# Tuning a nanobody against a bacterial monooxygenase

The starting design is a 121-residue nanobody, modelled against a helix and the adjoining loop of an antibiotic biosynthesis monooxygenase from Bacteroidota. Every structure and every effect on binding here is a computed prediction, with nothing measured.

Target: MIVRLVKLRFRESEIPSFLNNFEKVKSDIRAFKGCLYLELLKDAEDPSIFFTHSHWESDEALQGYRNSDLFKGIWANTKPKFSGKPEAWSTNSLDKQV

Starting nanobody: QVQLQESGGGLVQPGGSLRLSCAASGFTLIKYFLYWVRQAPEKGLEWVSTITPGDGLSYYADSVKGRFTVSRDNAKNTLYLQMNSLKPEDAAQYYCAKDSDDYNDLYIDYRGQGTQVTVSS

Co-folded model of the target and the binder:
Amino acid sequence: MIVRLVKLRFRESEIPSFLNNFEKVKSDIRAFKGCLYLELLKDAEDPSIFFTHSHWESDEALQGYRNSDLFKGIWANTKPKFSGKPEAWSTNSLDKQV
Amino acid sequence: QVQLQESGGGLVQPGGSLRLSCAASGFTLIKYFLYWVRQAPEKGLEWVSTITPGDGLSYYADSVKGRFTVSRDNAKNTLYLQMNSLKPEDAAQYYCAKDSDDYNDLYIDYRGQGTQVTVSS
Repeated sequence: MIVRLVKLRFRESEIPSFLNNFEKVKSDIRAFKGCLYLELLKDAEDPSIFFTHSHWESDEALQGYRNSDLFKGIWANTKPKFSGKPEAWSTNSLDKQV
Repeated sequence: QVQLQESGGGLVQPGGSLRLSCAASGFTLIKYFLYWVRQAPEKGLEWVSTITPGDGLSYYADSVKGRFTVSRDNAKNTLYLQMNSLKPEDAAQYYCAKDSDDYNDLYIDYRGQGTQVTVSS
């Protein structure tokens, strides 16, 4: 299982349109083959910073999404709204307390 | 030596039309996501439209859907924005922009000097 974190920074004027688009596409992302979890996070202090937190069955599943027409369309809408370089991490859960 | 040069701006009446051009050199348009963005006075950059690499699918901001059409001519290495039914709120400096080569780099890599669109009210 891959835990994927993506940090996104938006121009302030584009935040409402980003949030609106996420509402339109979130169910499609969550239903994509191999997606196990999806969450949109907002930074507690900087209103321009958001995170997507997602879980994928494998790196192959994550790359399948990232190479899909679904992702291409989301990217085309989202990428031009950034105010800075995004950062991304693909991690493995090492120790989880439940 | 990537270069983008916008042209075709000008003064139009509300409801009028303009076609913007973006001549590219130093790279092949079809390989990249290409964008139109605009900036009105005292405002930040606003995304207008995207055309995808290869298949050339088009995406639009809600404020321009149904009025604007993005296209490209690969033989001329030129990106276009057809703007119909122009409104005073469309008045801005318009830029074309090229995506980065780095997949994890979501930053717009290059843009031209822009072209001014003015809509008289």

Numbering runs sequentially along each chain, without an antibody scheme. The nanobody's CDR1 and CDR2 loops meet the target helix around Lys72 and Ala76, while CDR3 reaches from target Lys79 to Pro86. In the framework, Leu45 and Trp47 form backbone hydrogen bonds with target Arg11 and Glu14. Each candidate is compared with the parent sequence, the best design so far.

## Y59H, D99W and L106V

Binder Tyr59 rests on target Gly73 and Ala76, Asp99 forms a salt bridge with target Lys79, and Leu106 touches target Trp75, Lys79, Phe82 and Pro86. How do these mutations together affect binding?

Prediction: Very negatively, most likely. No reliable pose emerges. Losing the salt bridge may contribute, but the effects cannot be separated.

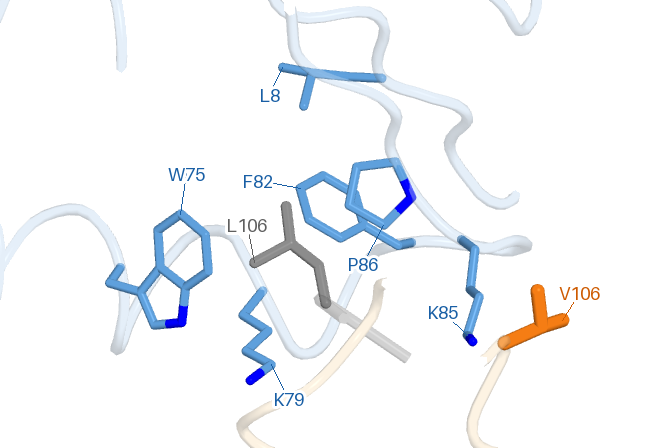
L106V overlaid on the parent's pose near target Trp75, Lys79 and Phe82, with the old side chain gray, the new one orange and target residues blue. Throughout, dashed lines are the polar contacts of just the one model drawn; the text follows the consensus of the predictions, so the two can differ.

## Y107W

Binder Tyr107 lies against target Gly84. After Y107W, does the nanobody bind more or less avidly?

Prediction: Apparently neither. The larger ring covers target Phe82, Ser83 and Gly84, while binder Asp55 comes near the like-charged target Asp69, possibly offsetting any gain. The parent sequence stays.

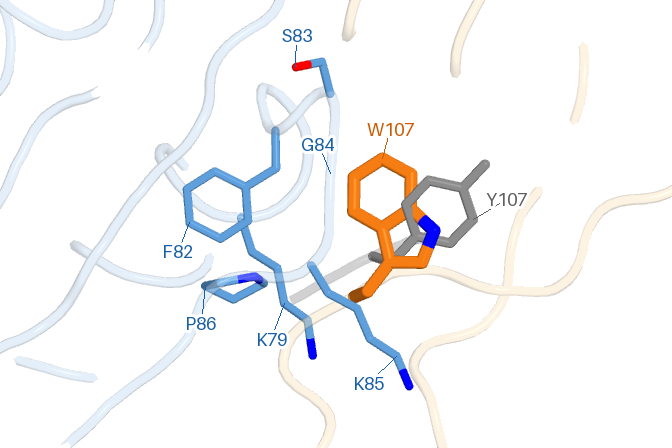
Y107W beside target Phe82, Ser83 and Gly84.

## N104L

Binder Asn104 only grazes target Arg66 and Pro86. Does the N104L candidate bind less well than the parent sequence?

Prediction: No, about as well. Leucine reaches target Ala88, a contact probably too small to matter, and is not kept.

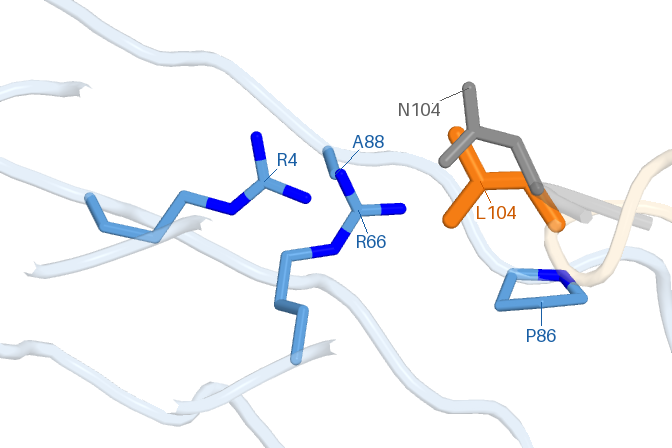
N104L with target Arg66, Pro86 and Ala88.

## T52P

In CDR2, Thr52 leans on target Lys72. With T52P, is binding tightened or loosened?

Prediction: Loosened, by the look of it. The nanobody has no dependable placement. Proline restricts the backbone and lacks an amide hydrogen, so it may distort this loop.

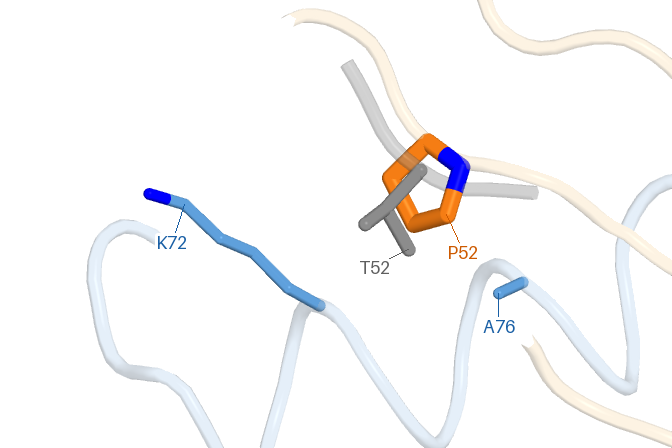
T52P near target Lys72 and Ala76.

## L34M and Y107W

Leu34 in CDR1 makes no lasting target contact, and binder Tyr107 touches target Gly84. What is this pair's impact on binding?

Prediction: Positive, most likely. Trp107 now lies against target Lys79 and Pro80 and hydrogen-bonds to the Lys79 backbone, while binder Leu106 gains target Gly84. Met34 stays off the interface. Since Y107W alone is neutral, methionine probably helps indirectly, perhaps by shifting the loops. This becomes the parent sequence.

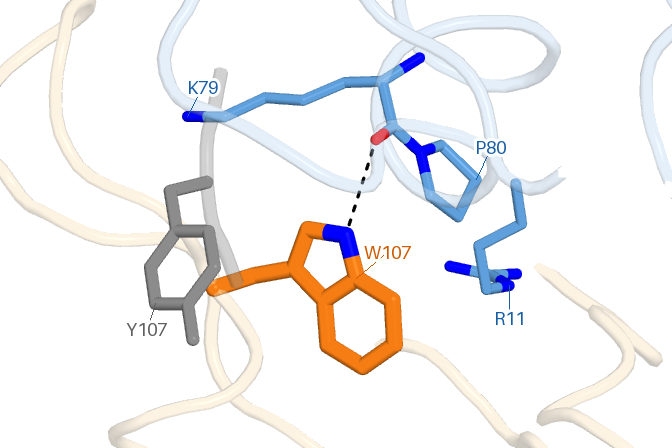
Y107W with target Arg11, Lys79 and Pro80, the earlier binder overlaid on the new pose.

## D101L

Asp101 in CDR3 has no consistent partner on the target. After D101L, is binding more or less avid?

Prediction: Much less avid, it seems. No trustworthy pose is found, and the contacts do not explain why.

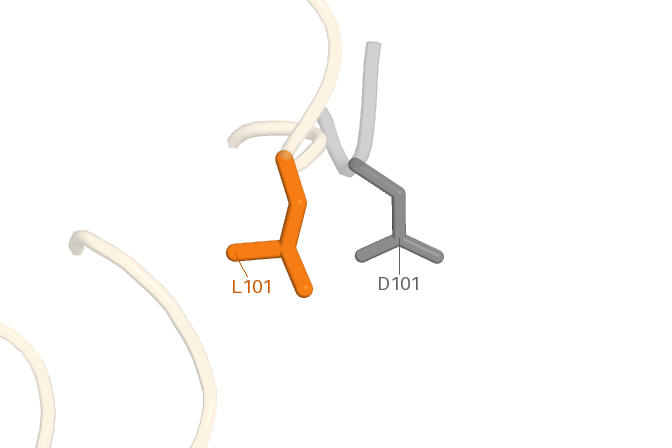
D101L, with no target residue close enough to draw.

## D101L and L106F

Binder Asp101 lacks a steady contact, whereas Leu106 sits against target Gly84 and Lys85. Does this double mutant bind less well than the parent sequence?

Prediction: Yes, far less well. The pose is again uncertain. D101L alone is similarly damaging, so this says little about phenylalanine.

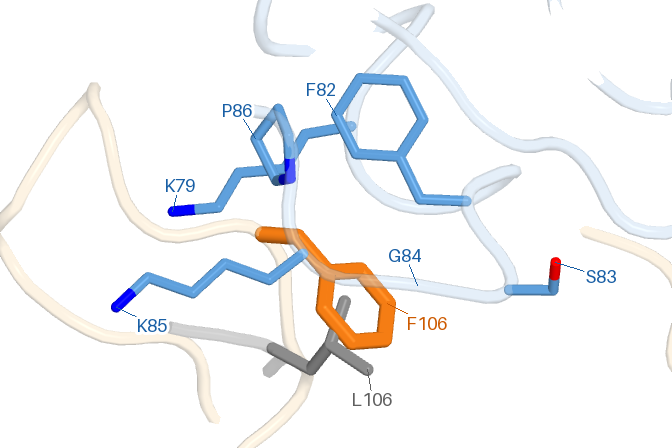
L106F beside target Phe82, Ser83, Gly84 and Lys85.

## N104D

Binder Asn104 now just brushes target Lys85 and Pro86. Does N104D tighten or loosen binding?

Prediction: Seemingly neither. Aspartate forms a salt bridge with target Arg66, and the framework gains contacts, but binder Tyr103 loses target Trp75 and binder Trp107 loses target Lys79. These changes may cancel, and the parent sequence stays.

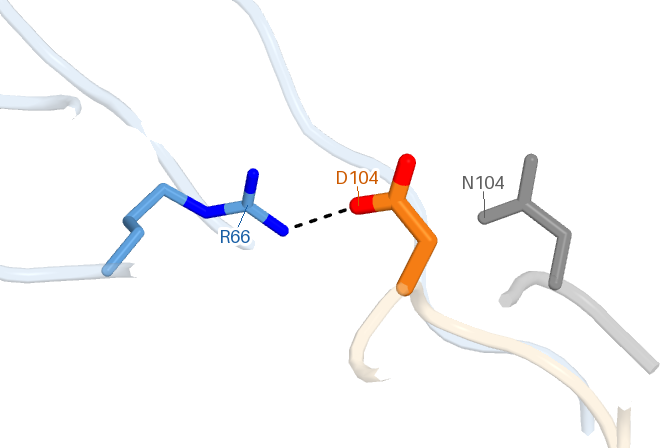
N104D with target Arg66, the earlier binder overlaid on the new pose.

## K31L, N104D and L106F

Lys31 in CDR1 has no regular target contact, binder Asn104 skims target Lys85 and Pro86, and binder Leu106 meets target Gly84 and Lys85. How would you describe the combined effect on binding?

Prediction: Positive, most likely. Phe106 spreads along the target loop from Phe82 to Lys85, Asp104 makes a backbone hydrogen bond with target Lys85, and Leu31 stays clear. Binder Tyr103 gains target Ala88, though Trp107 releases target Lys79. A broad ring plausibly suits this loop, but no single mutation can take the credit. All three enter the parent sequence.

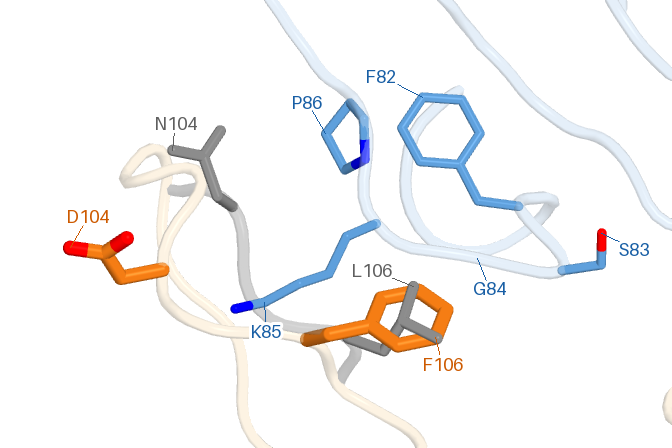
L106F and N104D along target Phe82 through Pro86.

## D104N, D105N and W107R

Binder Asp104 and Asp105 make backbone hydrogen bonds with target Lys85 and Lys79 respectively, and Trp107 rests on target Arg11 and Pro80. After these mutations, does the nanobody bind more or less avidly?

Prediction: Far less avidly, it seems. The pose changes, with Asn104 bonding to target Ala88, Asn105 to target Lys85, and Arg107 scarcely reaching that lysine. Removing two negative charges and adding a positive one may suit this basic patch poorly, and the aromatic ring is gone too.

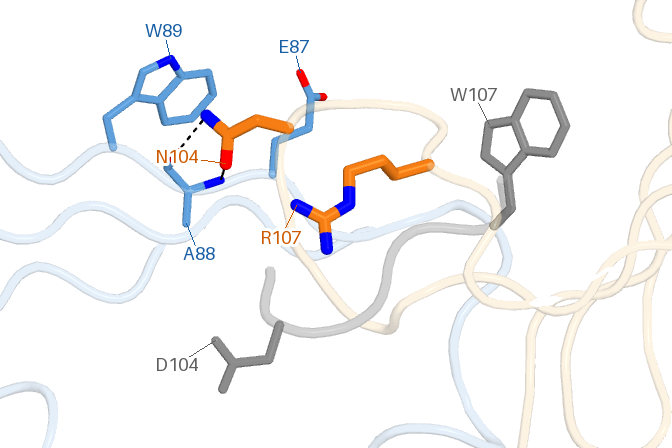
D104N and W107R with target Glu87, Ala88 and Trp89, the earlier binder overlaid on the new pose.

## F33D, D55Q and D104R

Binder Phe33 covers target Lys72 and Ala76, Asp55 pairs with target Lys72 near target Asp69, and Asp104 bonds to target Lys85. Does this candidate bind less well than the parent sequence?

Prediction: Yes, much less well. None of the new residues holds a target contact, and binder Thr52 also loses target Lys72. Dismantling the cluster around that lysine is a likely cause, though Arg104 may contribute.

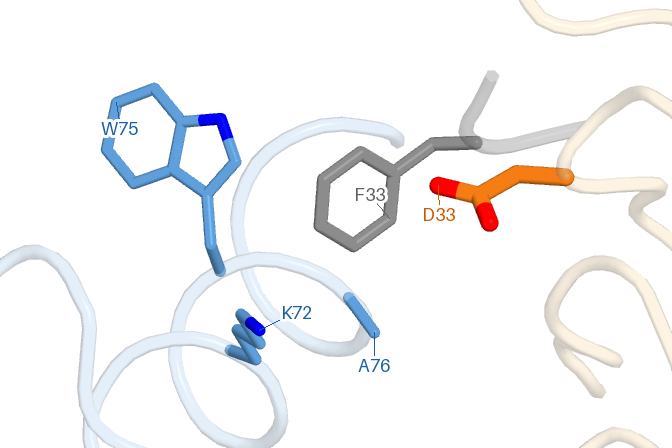
F33D near target Lys72, Trp75 and Ala76.

## D104G

Binder Asp104 engages target Lys85 through a backbone hydrogen bond. With D104G, is binding tightened or loosened?

Prediction: Greatly loosened, by the look of it. No convincing pose remains. Asparagine, leucine and aspartate are all tolerated here in earlier candidates, so glycine's flexibility is a likelier problem than the lost charge.

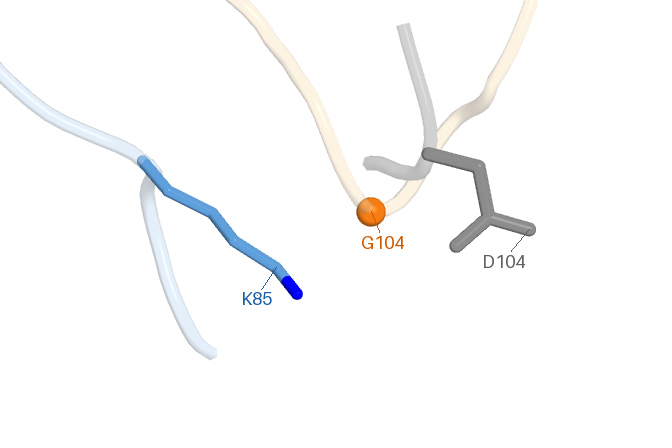
D104G beside target Lys85.

## W107Y

Binder Trp107 contacts target Arg11 and Pro80. What impact does restoring tyrosine have on binding?

Prediction: Strongly negative, most likely. The complex cannot be placed reliably. Tyrosine and tryptophan fare alike in the starting design, so the remodelled CDR3 may have come to depend on the larger ring.

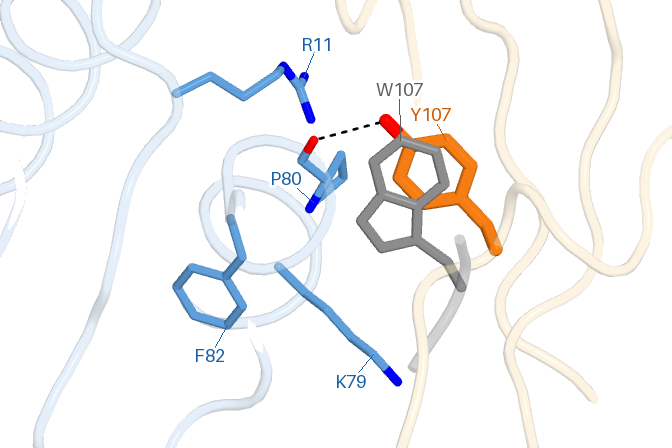
W107Y with target Arg11, Lys79 and Pro80.

## D101Y

Binder Asp101 now sits at the fringe of target Arg66, Phe71, Trp75 and Lys79. After D101Y, is binding more or less avid?

Prediction: More avid, it seems. Tyrosine settles against target Phe71. Leucine's poor showing, albeit in an earlier parent, suggests that aromatic shape or reach matters more than hydrophobicity alone. Tyr101 joins the parent sequence.

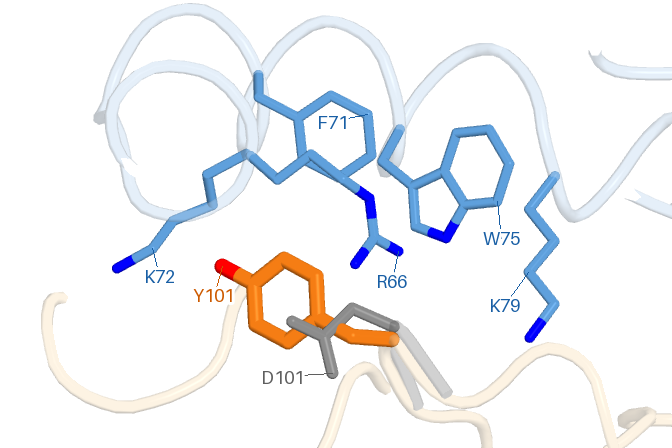
D101Y among target Arg66, Phe71, Trp75 and Lys79.

## Y103I

Binder Tyr103 nestles among target Val6, Trp75, Pro86, Glu87 and Ala88. Does the Y103I candidate bind less well than the parent sequence?

Prediction: Yes, less well. Isoleucine retains only target Pro86, probably because its shorter, branched side chain cannot span the same surface.

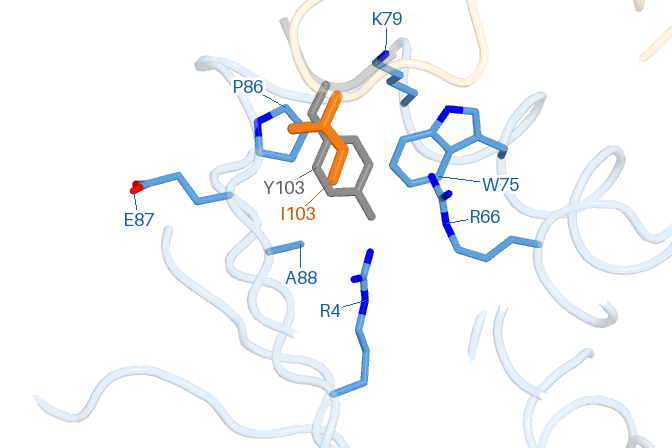
Y103I near target Trp75, Pro86, Glu87 and Ala88.

## Y59Q

Tyr59 in CDR2 lies over target Gly73 and Ala76. Does Y59Q tighten or loosen binding?

Prediction: It appears to loosen it sharply. Glutamine keeps those neighbours and adds target Asn77, but binder Thr52 and Pro53 lose target Lys72, and Tyr101 loses target Phe71. The flat ring may help seat the whole nanobody on the helix.

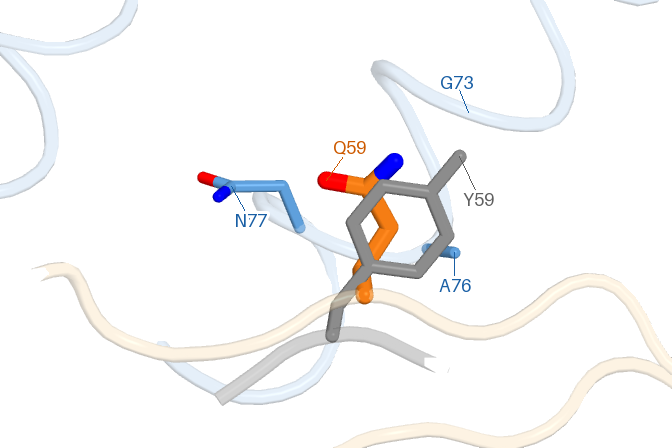
Y59Q beside target Gly73, Ala76 and Asn77.

## L31D and Y101D

Binder Leu31 has no stable target contact, while Tyr101 touches target Phe71. How do these mutations affect binding?

Prediction: Very negatively, most likely. Neither aspartate engages the target. Binder Asp102 loses target Lys79 and Tyr103 loses target Trp75 and Pro86, although Trp107 regains its bond to the Lys79 backbone. Undoing D101Y probably explains part of the drop, and Asp31 may add to it.

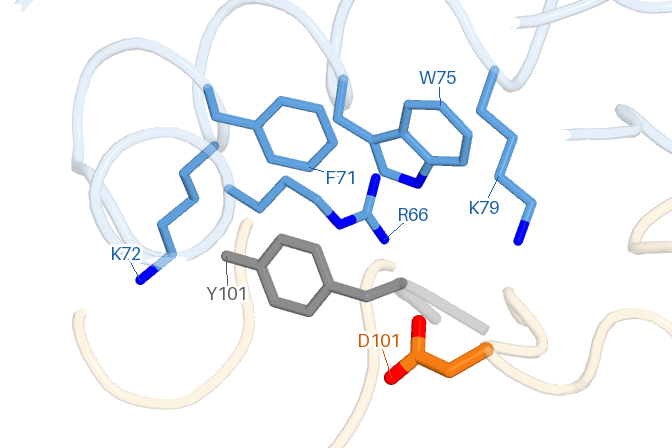
Y101D with target Arg66, Phe71, Trp75 and Lys79.

## K31L, L34M, D101Y, N104D, L106F and Y107W together

The best design overall is the D101Y candidate, which carries these six mutations. It has a confidently modelled interface and is predicted to bind far better than the starting design.

Final nanobody: QVQLQESGGGLVQPGGSLRLSCAASGFTLILYFMYWVRQAPEKGLEWVSTITPGDGLSYYADSVKGRFTVSRDNAKNTLYLQMNSLKPEDAAQYYCAKDSYDYDDFWIDYRGQGTQVTVSS

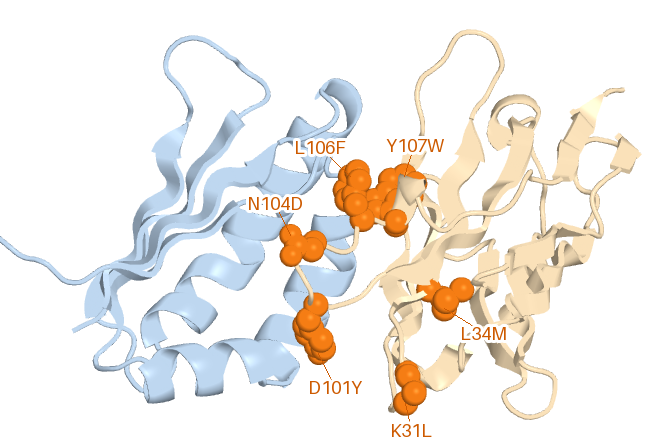
The final complex, with the target pale blue, the binder pale orange and side chains that differ from the start as orange spheres.

## What this target wants

The predictions favor aromatic side chains across CDR3: Tyr101 against target Phe71, Tyr103 between target Trp75 and Ala88, Phe106 along the target's Phe82 to Lys85 loop, and Trp107 on target Arg11 and Pro80. The gains with Phe106 and Trp107 come alongside other mutations, including Leu31 and Met34 outside the interface, so these are best kept together.

On the target helix, the models favor retaining the rings of binder Phe33 and Tyr59, with acidic Asp55 and Asp99 facing target Lys72 and Lys79. Of these, only Tyr59 is tested alone.

The predictions argue against proline at binder position 52, glycine at 104, leucine at 101, smaller replacements for the rings at 59, 103 and 107, and combinations that make CDR3 more positive beside the target's lysines.